# Fitting a minibinder to a putative restriction endonuclease domain

The surface covered by the binder lay near the N-terminus of the target, a putative restriction endonuclease domain-containing protein. It comprised an exposed strand edge and, beside it, a largely hydrophobic patch formed by a short helix, a loop and neighbouring strands. The 67-residue minibinder paired its first strand with that edge and laid its second helix across the patch.

Target: MDDLLERGAVPEGYKVEIFDGEVIMTPQSPEQFWTVSEVQAAARAVGISRERVLGDVLVRFPGENDAAPDLAIVADAAGRHKNSYDCIDVLLVVEVVSRADDDKDYVRNVAKYGRFGIECYVIADPFKRTCTVMSESHATGYSKVREVAYGETVTLSLTTGERVIVDTSEFPVRSAEA

Starting design: SNIPDGPADWRITLYGVSARRKAALERTLPEADVRVEDEKTFIIDYHAPSGDAMRRLMLRLFAFVAQ

The predicted pose of the binder on its target:
Amino acid sequence: MDDLLERGAVPEGYKVEIFDGEVIMTPQSPEQFWTVSEVQAAARAVGISRERVLGDVLVRFPGENDAAPDLAIVADAAGRHKNSYDCIDVLLVVEVVSRADDDKDYVRNVAKYGRFGIECYVIADPFKRTCTVMSESHATGYSKVREVAYGETVTLSLTTGERVIVDTSEFPVRSAEA
Amino acid sequence: SNIPDGPADWRITLYGVSARRKAALERTLPEADVRVEDEKTFIIDYHAPSGDAMRRLMLRLFAFVAQ
Repeated sequence: MDDLLERGAVPEGYKVEIFDGEVIMTPQSPEQFWTVSEVQAAARAVGISRERVLGDVLVRFPGENDAAPDLAIVADAAGRHKNSYDCIDVLLVVEVVSRADDDKDYVRNVAKYGRFGIECYVIADPFKRTCTVMSESHATGYSKVREVAYGETVTLSLTTGERVIVDTSEFPVRSAEA
Repeated sequence: SNIPDGPADWRITLYGVSARRKAALERTLPEADVRVEDEKTFIIDYHAPSGDAMRRLMLRLFAFVAQ
């Protein structure tokens, strides 16, 4: 069933998310792509290999809907099953807010990613012009939350000891009317 | 699995498709209730009799969006 979300079926330029009884289909934006590109470059700059920095892949959660985060960094020994990875192998997730009035990244995804132990969760918000970095996961979210304004440098610490240093000055911004 | 095998009610929120395409979308998904939420957003409600029916409906929707 989750093979519906395999790459070849999902329309190009769209993100498809399936929850309990809900499907959300959102076109990707240049701002989303550019933001993800900056994080990918930062990960590469500290020596994280390309096969560990993923977009357009599924993350599996036991007994829960899959997710397709905008960017995921996985552990060096992560196993791929089709175009998907187990959440236990995911070290970091980045979600770029796609709509100014959409709270899924701040509510639904916080609860899900925290519950399943994604120990570094980043929300890049081009509307608020902030990055929210969450760590110390627990059953309903995260105990440690840090907000950084765009234009500042943010350090993303992975459980492997790797540190990804992201310069947010190049993150594109959006207005609520866009 | 994100899509259960048995019957289920689904709501699909489709962003980024012009409301002008409503009639074409209705023809693509005759078993669903297609409504315009705003100029570029559709809400599609569907009672799927099975997971396979839901998967088939979603594949038609994917093809519609890809055109």

Every structure and binding effect described here was computed, not measured. Target residues are labelled as such, and all others are the binder's. The starting design was the first lead.

## 1. Serine 1, strand and helix

We began with Ser1Gly + Leu14Val + Tyr15His + Ala66Gln. Leu14 touched target Met25, and Tyr15 lay against target Ile24, Thr26 and Arg99, while Ser1 and Ala66 made only glancing contact. Predicted binding was essentially unchanged, so the lead stayed. Val14 still reached target Met25, and His15 hydrogen-bonded to target Arg99. The strand's backbone pairing survived, which may explain the tolerance.

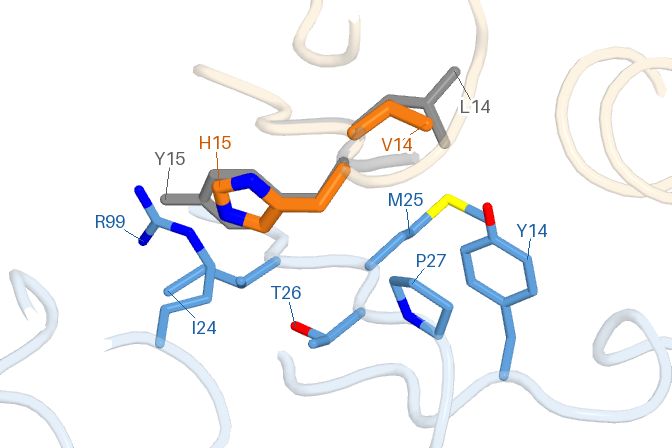
Tyr15His and Leu14Val near target Met25, Thr26 and Arg99, with old side chains gray, new ones orange and target residues blue. The close-ups each come from a single predicted structure, whose polar contacts are dashed; the text follows the consensus of the predictions, so the two can differ.

## 2. Tyrosine 15

Tyr15Glu alone replaced the ring beside target Ile24, Thr26 and Arg99. It was predicted to be harmless but no help, and was set aside. Glu15 formed a salt bridge with target Arg99 but let go of target Ile24, perhaps an even trade.

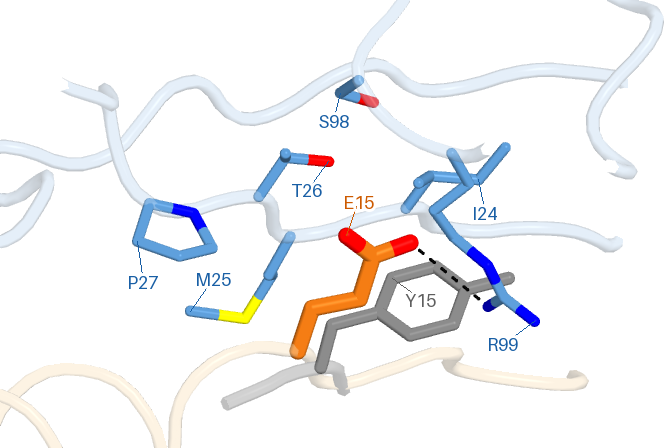
Tyr15Glu near target Ile24, Thr26 and Arg99.

## 3. Asparagine 2 and three hydrophobic positions

Next came Asn2Val + Leu14Tyr + Tyr15Phe + Phe62Tyr. Asn2 touched target Ile18 and Asn65, residues 14 and 15 flanked target Met25, and Phe62 nestled among target Leu4, Ala9, Val10, Pro11, Val16 and Met25. The design was predicted to bind about as well as the current lead, which remained. Tyr62 kept those neighbours and hydrogen-bonded to the backbone of target Leu4, suggesting room for a hydroxyl.

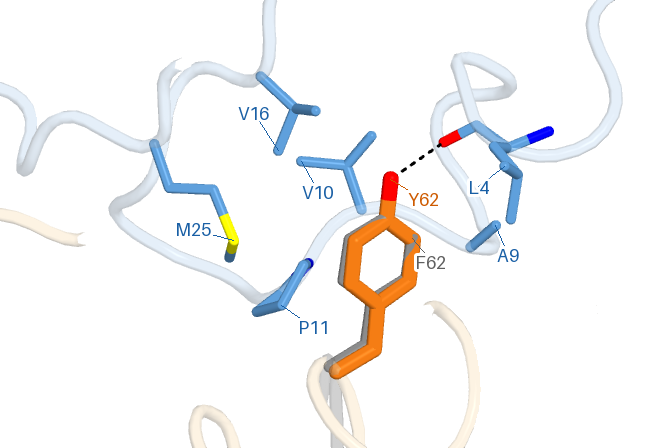
Phe62Tyr among target Leu4, Pro11, Val16 and Met25.

## 4. Charges along the strand

In Ala8Arg + Thr13Arg + Tyr15Glu + Leu59Tyr, Ala8 had no steady partner, Thr13 paired with the backbone of target Val23 and Met25, Tyr15 met target Arg99, and Leu59 touched target Leu4. The combination was predicted to strengthen binding and became the current lead.

Arg8 formed a salt bridge with target Asp20, as Glu15 did with target Arg99, and Tyr59 extended to target Ala9. Arg13, however, sat near the like charge of target Arg99. Since Glu15 alone had been neutral, the gain probably needed at least one other substitution.

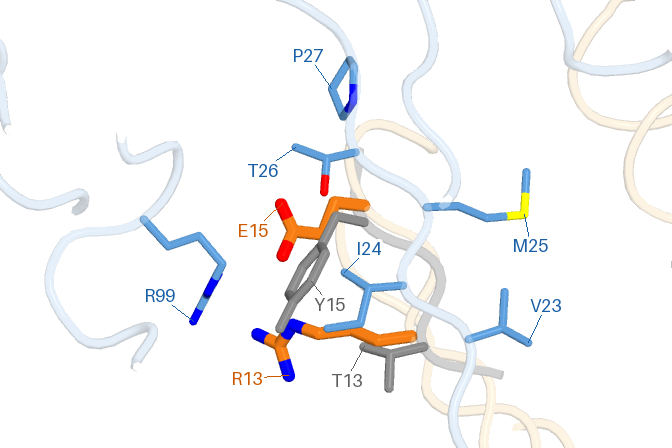
Tyr15Glu and Thr13Arg near target Val23, Met25 and Arg99.

## 5. Isoleucine 12 and the helix

Ile12Val + Leu61Phe + Phe62His + Ala66Met changed residues facing target Val23, Met25, the hydrophobic pocket and Pro11, respectively. This was predicted to impair binding severely and was dropped. The binder shifted, and His62 exchanged the pocket contacts for a hydrogen bond to the backbone of target Ala9. A polar ring plausibly suited this greasy site poorly.

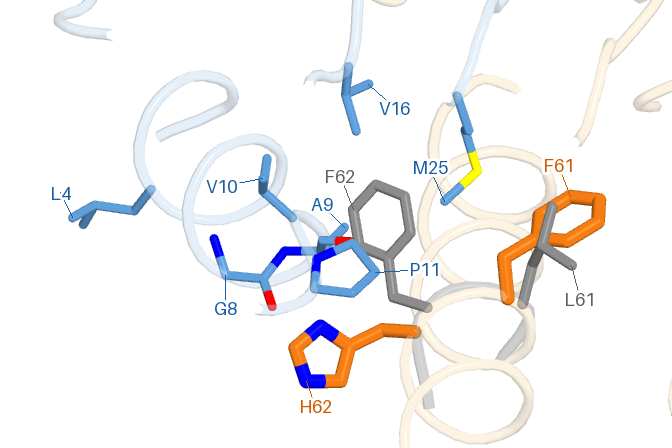
Phe62His and Leu61Phe near target Leu4, Ala9 and Met25.

## 6. Glutamate 15 and the helix face

Glu15Met + Tyr59Phe + Phe62Trp + Val65Ala altered the partner of target Arg99 and the residues covering target Leu4, the pocket and target Pro11. Binding was predicted to weaken greatly, and the current lead held. The salt bridge vanished, the binder moved, and Trp62 touched only target Pro11. Tryptophan may have been too bulky, though it was not tested alone.

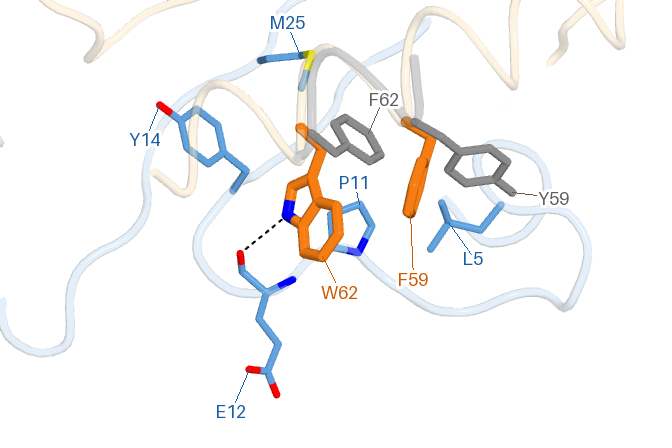
Phe62Trp and Tyr59Phe near target Leu5 and Pro11, with the old binder laid onto the new pose.

## 7. Revisiting positions 8, 13, 15 and 59

Arg8Leu + Arg13Thr + Glu15Tyr + Tyr59Ala replaced the residues facing target Asp20, Arg99 and Leu4. The design was predicted to bind worse and was not kept. Both salt bridges disappeared, and Ala59 hardly reached target Leu4. With 13 and 15 back to their starting residues, this fitted the idea that design 4's substitutions worked as a set.

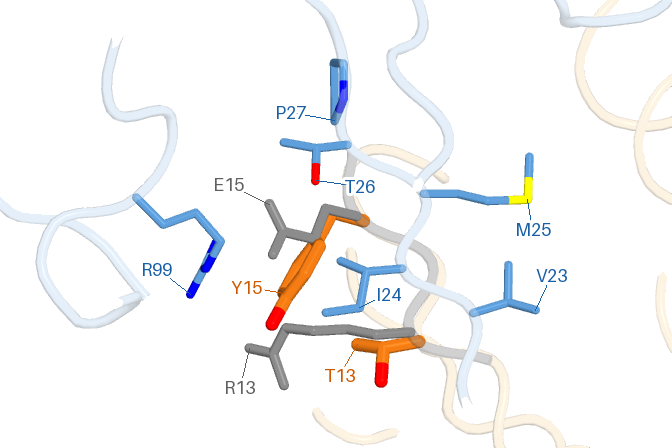
Glu15Tyr and Arg13Thr near target Ile24, Thr26 and Arg99.

## 8. Both halves of the interface

Trp10Ile + Glu15Met + Arg55Gln + Phe62Lys followed. Trp10 spanned the target hairpin from Ile18 to Val23, Glu15 paired with target Arg99, Arg55 grazed target Asp2, and Phe62 filled the pocket. The set was predicted to be very harmful and was discarded. The binder slid, losing the salt bridges at 8 and 15, and Lys62 missed target Leu4, Val16 and Met25. Its charge probably resisted burial.

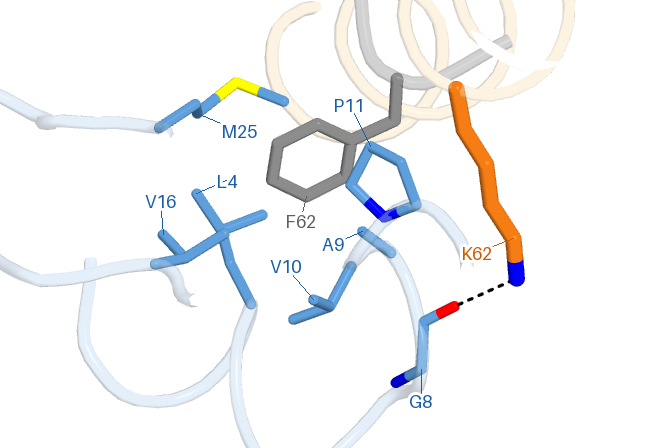
Phe62Lys near target Gly8, Ala9, Val10 and Pro11.

## 9. Isoleucine 12

Ile12Leu exchanged isomers against target Val23. It was predicted to leave binding about the same, and the lead kept isoleucine. Leu12 made the same contact, so the exact branching apparently mattered little.

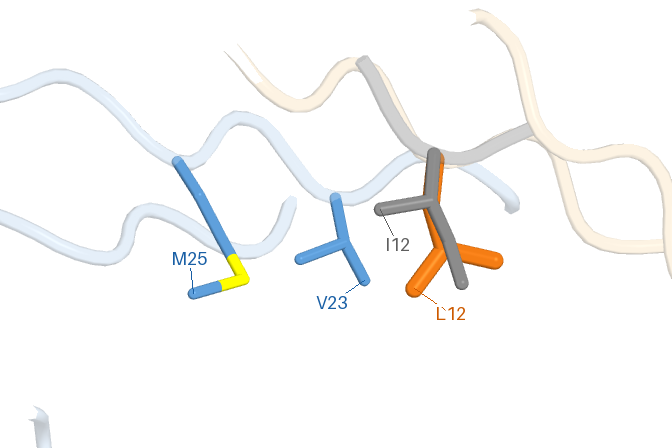
Ile12Leu beside target Val23 and Met25.

## 10. Methionine 54

Met54Phe changed a helix residue that only brushed target Val23. It was predicted to improve binding and was carried forward. Phe54 rested against both target Leu4 and Val23, while Arg55 gained a salt bridge with target Asp3 and Ser1 a hydrogen bond to target Asp2. The broad ring probably filled a hydrophobic gap between the target's helix and strand.

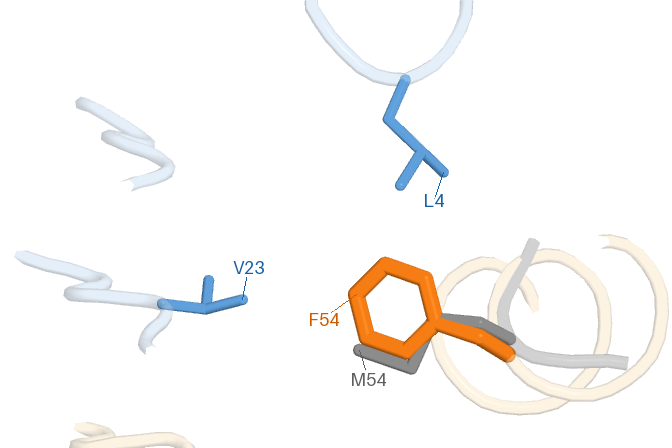
Met54Phe beside target Leu4 and Val23.

## 11. Phenylalanine 62

Phe62Asp changed only the residue in the pocket. It was predicted to weaken binding sharply and was rejected. Asp62 touched target Ala9 and Pro11 but lost target Leu4, Val10, Val16 and Met25. This isolated the importance of position 62, where a short, charged side chain presumably left nonpolar surface uncovered.

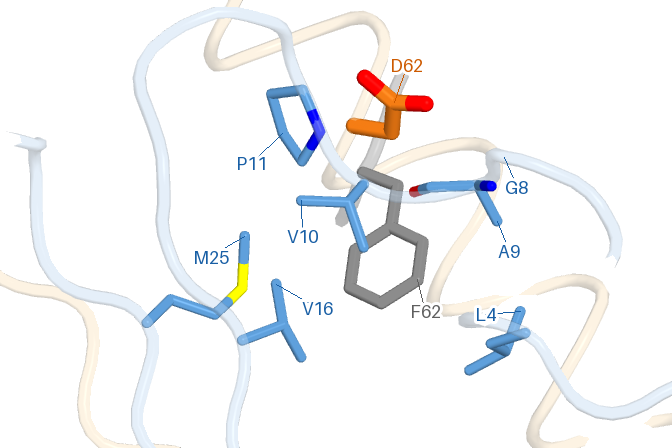
Phe62Asp among target Leu4, Ala9, Pro11 and Met25.

## 12. Along the second helix

Phe54His + Arg55Tyr + Phe62Leu + Val65Glu replaced residues contacting target Val23, Asp3, the pocket and Pro11, respectively. The design was predicted to bind far worse, leaving the lead in place. No reliable arrangement of the complex emerged, so new contacts could not be assigned. Reduced hydrophobic coverage was a plausible cause.

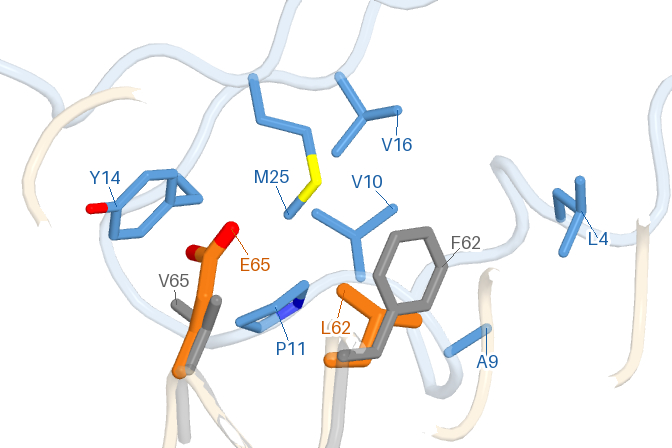
Phe62Leu and Val65Glu near target Pro11 and Tyr14, with the variant laid onto the earlier design's pose.

## 13. The N-terminus

Ser1Lys replaced a residue that touched target Met1 and hydrogen-bonded to target Asp2. The substitution was predicted to be harmful and was not adopted. Lys1 turned instead to the backbone of target Glu64 and formed a salt bridge with target Asp66. That exposed pairing evidently did not repay the lost contacts.

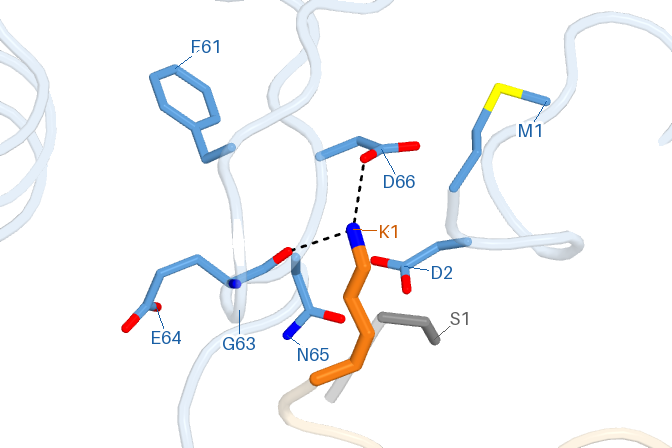
Ser1Lys near target Asp2, Glu64 and Asp66.

## 14. The loop after the strand, and the helix

In Gly16Gln + Val17Ala + Tyr59Lys + Leu61Trp, Gly16 hydrogen-bonded to target Tyr14, Val17 skimmed that same residue, Tyr59 covered target Leu4, and Leu61 met target Met25. Together they were predicted to impair binding greatly, and none was kept. Residues 15 and 16 both lost their backbone hydrogen bonds to target Tyr14, and Lys59 scarcely reached target Leu4. The loop may have needed glycine's flexibility.

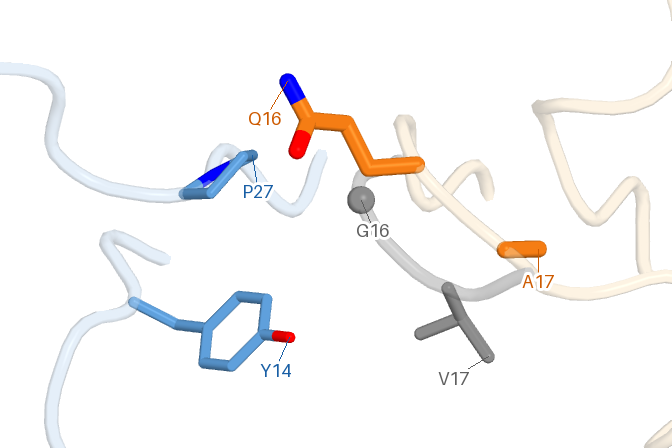
Gly16Gln and Val17Ala near target Tyr14 and Pro27.

## 15. Tryptophan 10

Trp10Tyr shrank the ring lying over target Ile18, Gly21, Glu22 and Val23. It was predicted to be helpful and joined the current lead. Tyr10 touched only target Gly21, Asn2 gained a hydrogen bond to target Asp20, and Arg8 traded its salt bridge for a bond to that aspartate's backbone. The smaller ring may have let its neighbours settle, but the contacts did not clearly explain the gain.

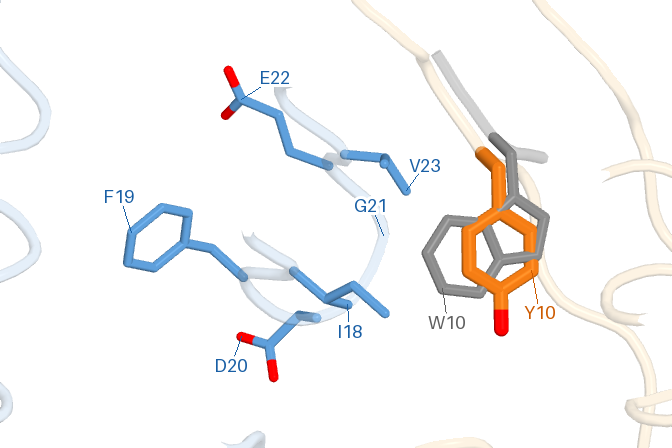
Trp10Tyr near target Ile18, Asp20, Gly21 and Val23.

## 16. Positions 13, 16, 37 and 54

Arg13Ile + Gly16Val + Glu37Trp + Phe54Val came next. Arg13 lay against target Arg99, which Glu37 grazed, Gly16 bonded to target Tyr14, and Phe54 bridged target Leu4 and Val23. The design was predicted to bind worse and was dropped. Ile13 preserved the strand pairing, but Val16 lost the hydrogen bond and Val54 had no steady contact. Those losses probably outweighed removing the like charge.

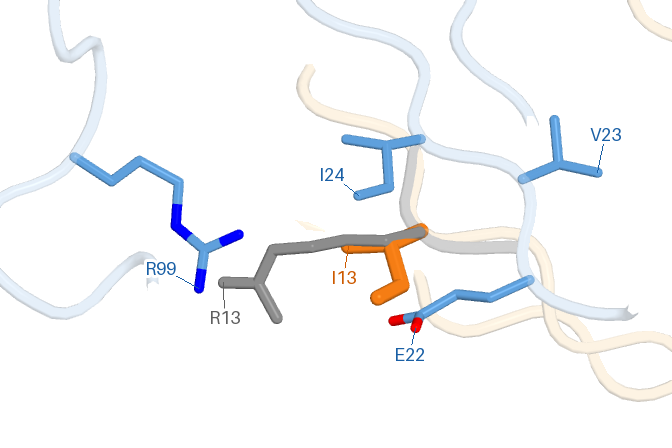
Arg13Ile near target Glu22, Val23 and Arg99.

## 17. Positions 14, 37, 55 and 62

Leu14Asn + Glu37Met + Arg55Leu + Phe62Tyr changed residues facing target Met25, Arg99, Asp3 and the pocket, respectively. This was predicted to weaken binding, so the current lead stood. Tyr62 sat as in design 3, but Leu55 could not pair with target Asp3, and Glu15 lost its backbone bond to target Tyr14. Those losses seemed likelier causes than the tyrosine.

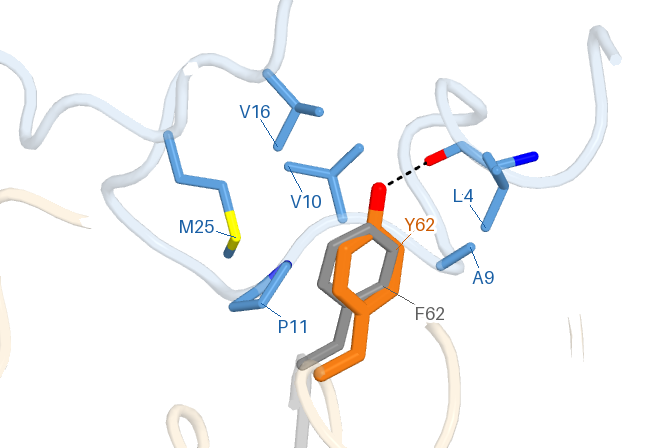
Phe62Tyr among target Leu4, Ala9, Pro11 and Met25.

## 18. Glutamate 15 and three helix positions

Glu15Tyr + Phe54Ile + Arg55Ile + Leu61Asp replaced the partners of target Arg99, Val23, Asp3 and Met25, respectively. It was predicted to be strongly harmful and was not retained. The complex could not be modelled with confidence. Removing both salt bridges while placing a charge beside target Met25 may have been too much.

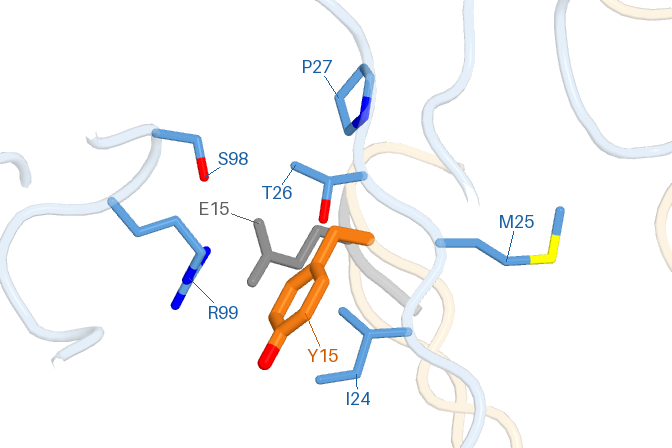
Glu15Tyr near target Ile24, Thr26 and Arg99.

## What this target wants from a binder

Design 15 was the best overall, carrying Ala8Arg + Trp10Tyr + Thr13Arg + Tyr15Glu + Met54Phe + Leu59Tyr. It was predicted to bind far better than the starting design, with a confidently modelled interface.

Final design: SNIPDGPRDYRIRLEGVSARRKAALERTLPEADVRVEDEKTFIIDYHAPSGDAFRRLMYRLFAFVAQ

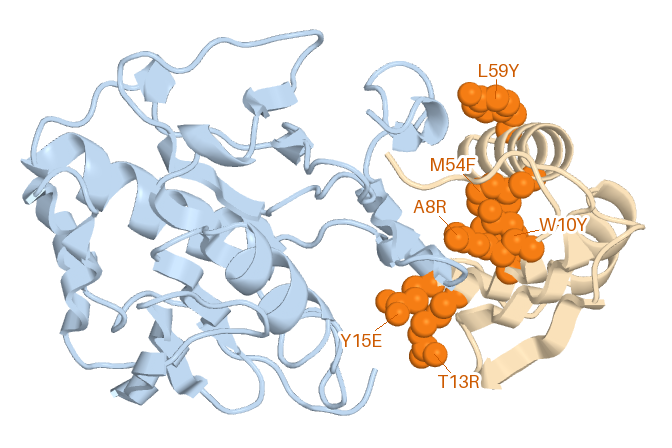
The final complex, with the target pale blue, the binder pale orange and side chains differing from the start as orange spheres.

The predictions favored a strand whose residues 11, 13 and 15 paired with the backbone of target Gly21, Val23 and Met25, followed by glycine at 16. They preferred tyrosine to tryptophan at 10 and accepted either isoleucine or leucine at 12.

On the helix, they favored phenylalanine in the pocket at 62, with tyrosine apparently tolerated, and phenylalanine at 54 across target Leu4 and Val23. Met58, Tyr59, Leu61 and Val65 completed the hydrophobic face. At the rim, the best design placed Ser1 by target Asp2, Arg8 by target Asp20, Glu15 by target Arg99 and Arg55 by target Asp3, although a new salt bridge alone did not guarantee a predicted gain.

The predictions argued most directly against aspartate at 62 and lysine at 1. Less certainly, because other substitutions came along, they disfavored histidine, lysine, leucine or tryptophan at 62, replacing Gly16, shrinking residue 54, and putting charges on the helix's hydrophobic face.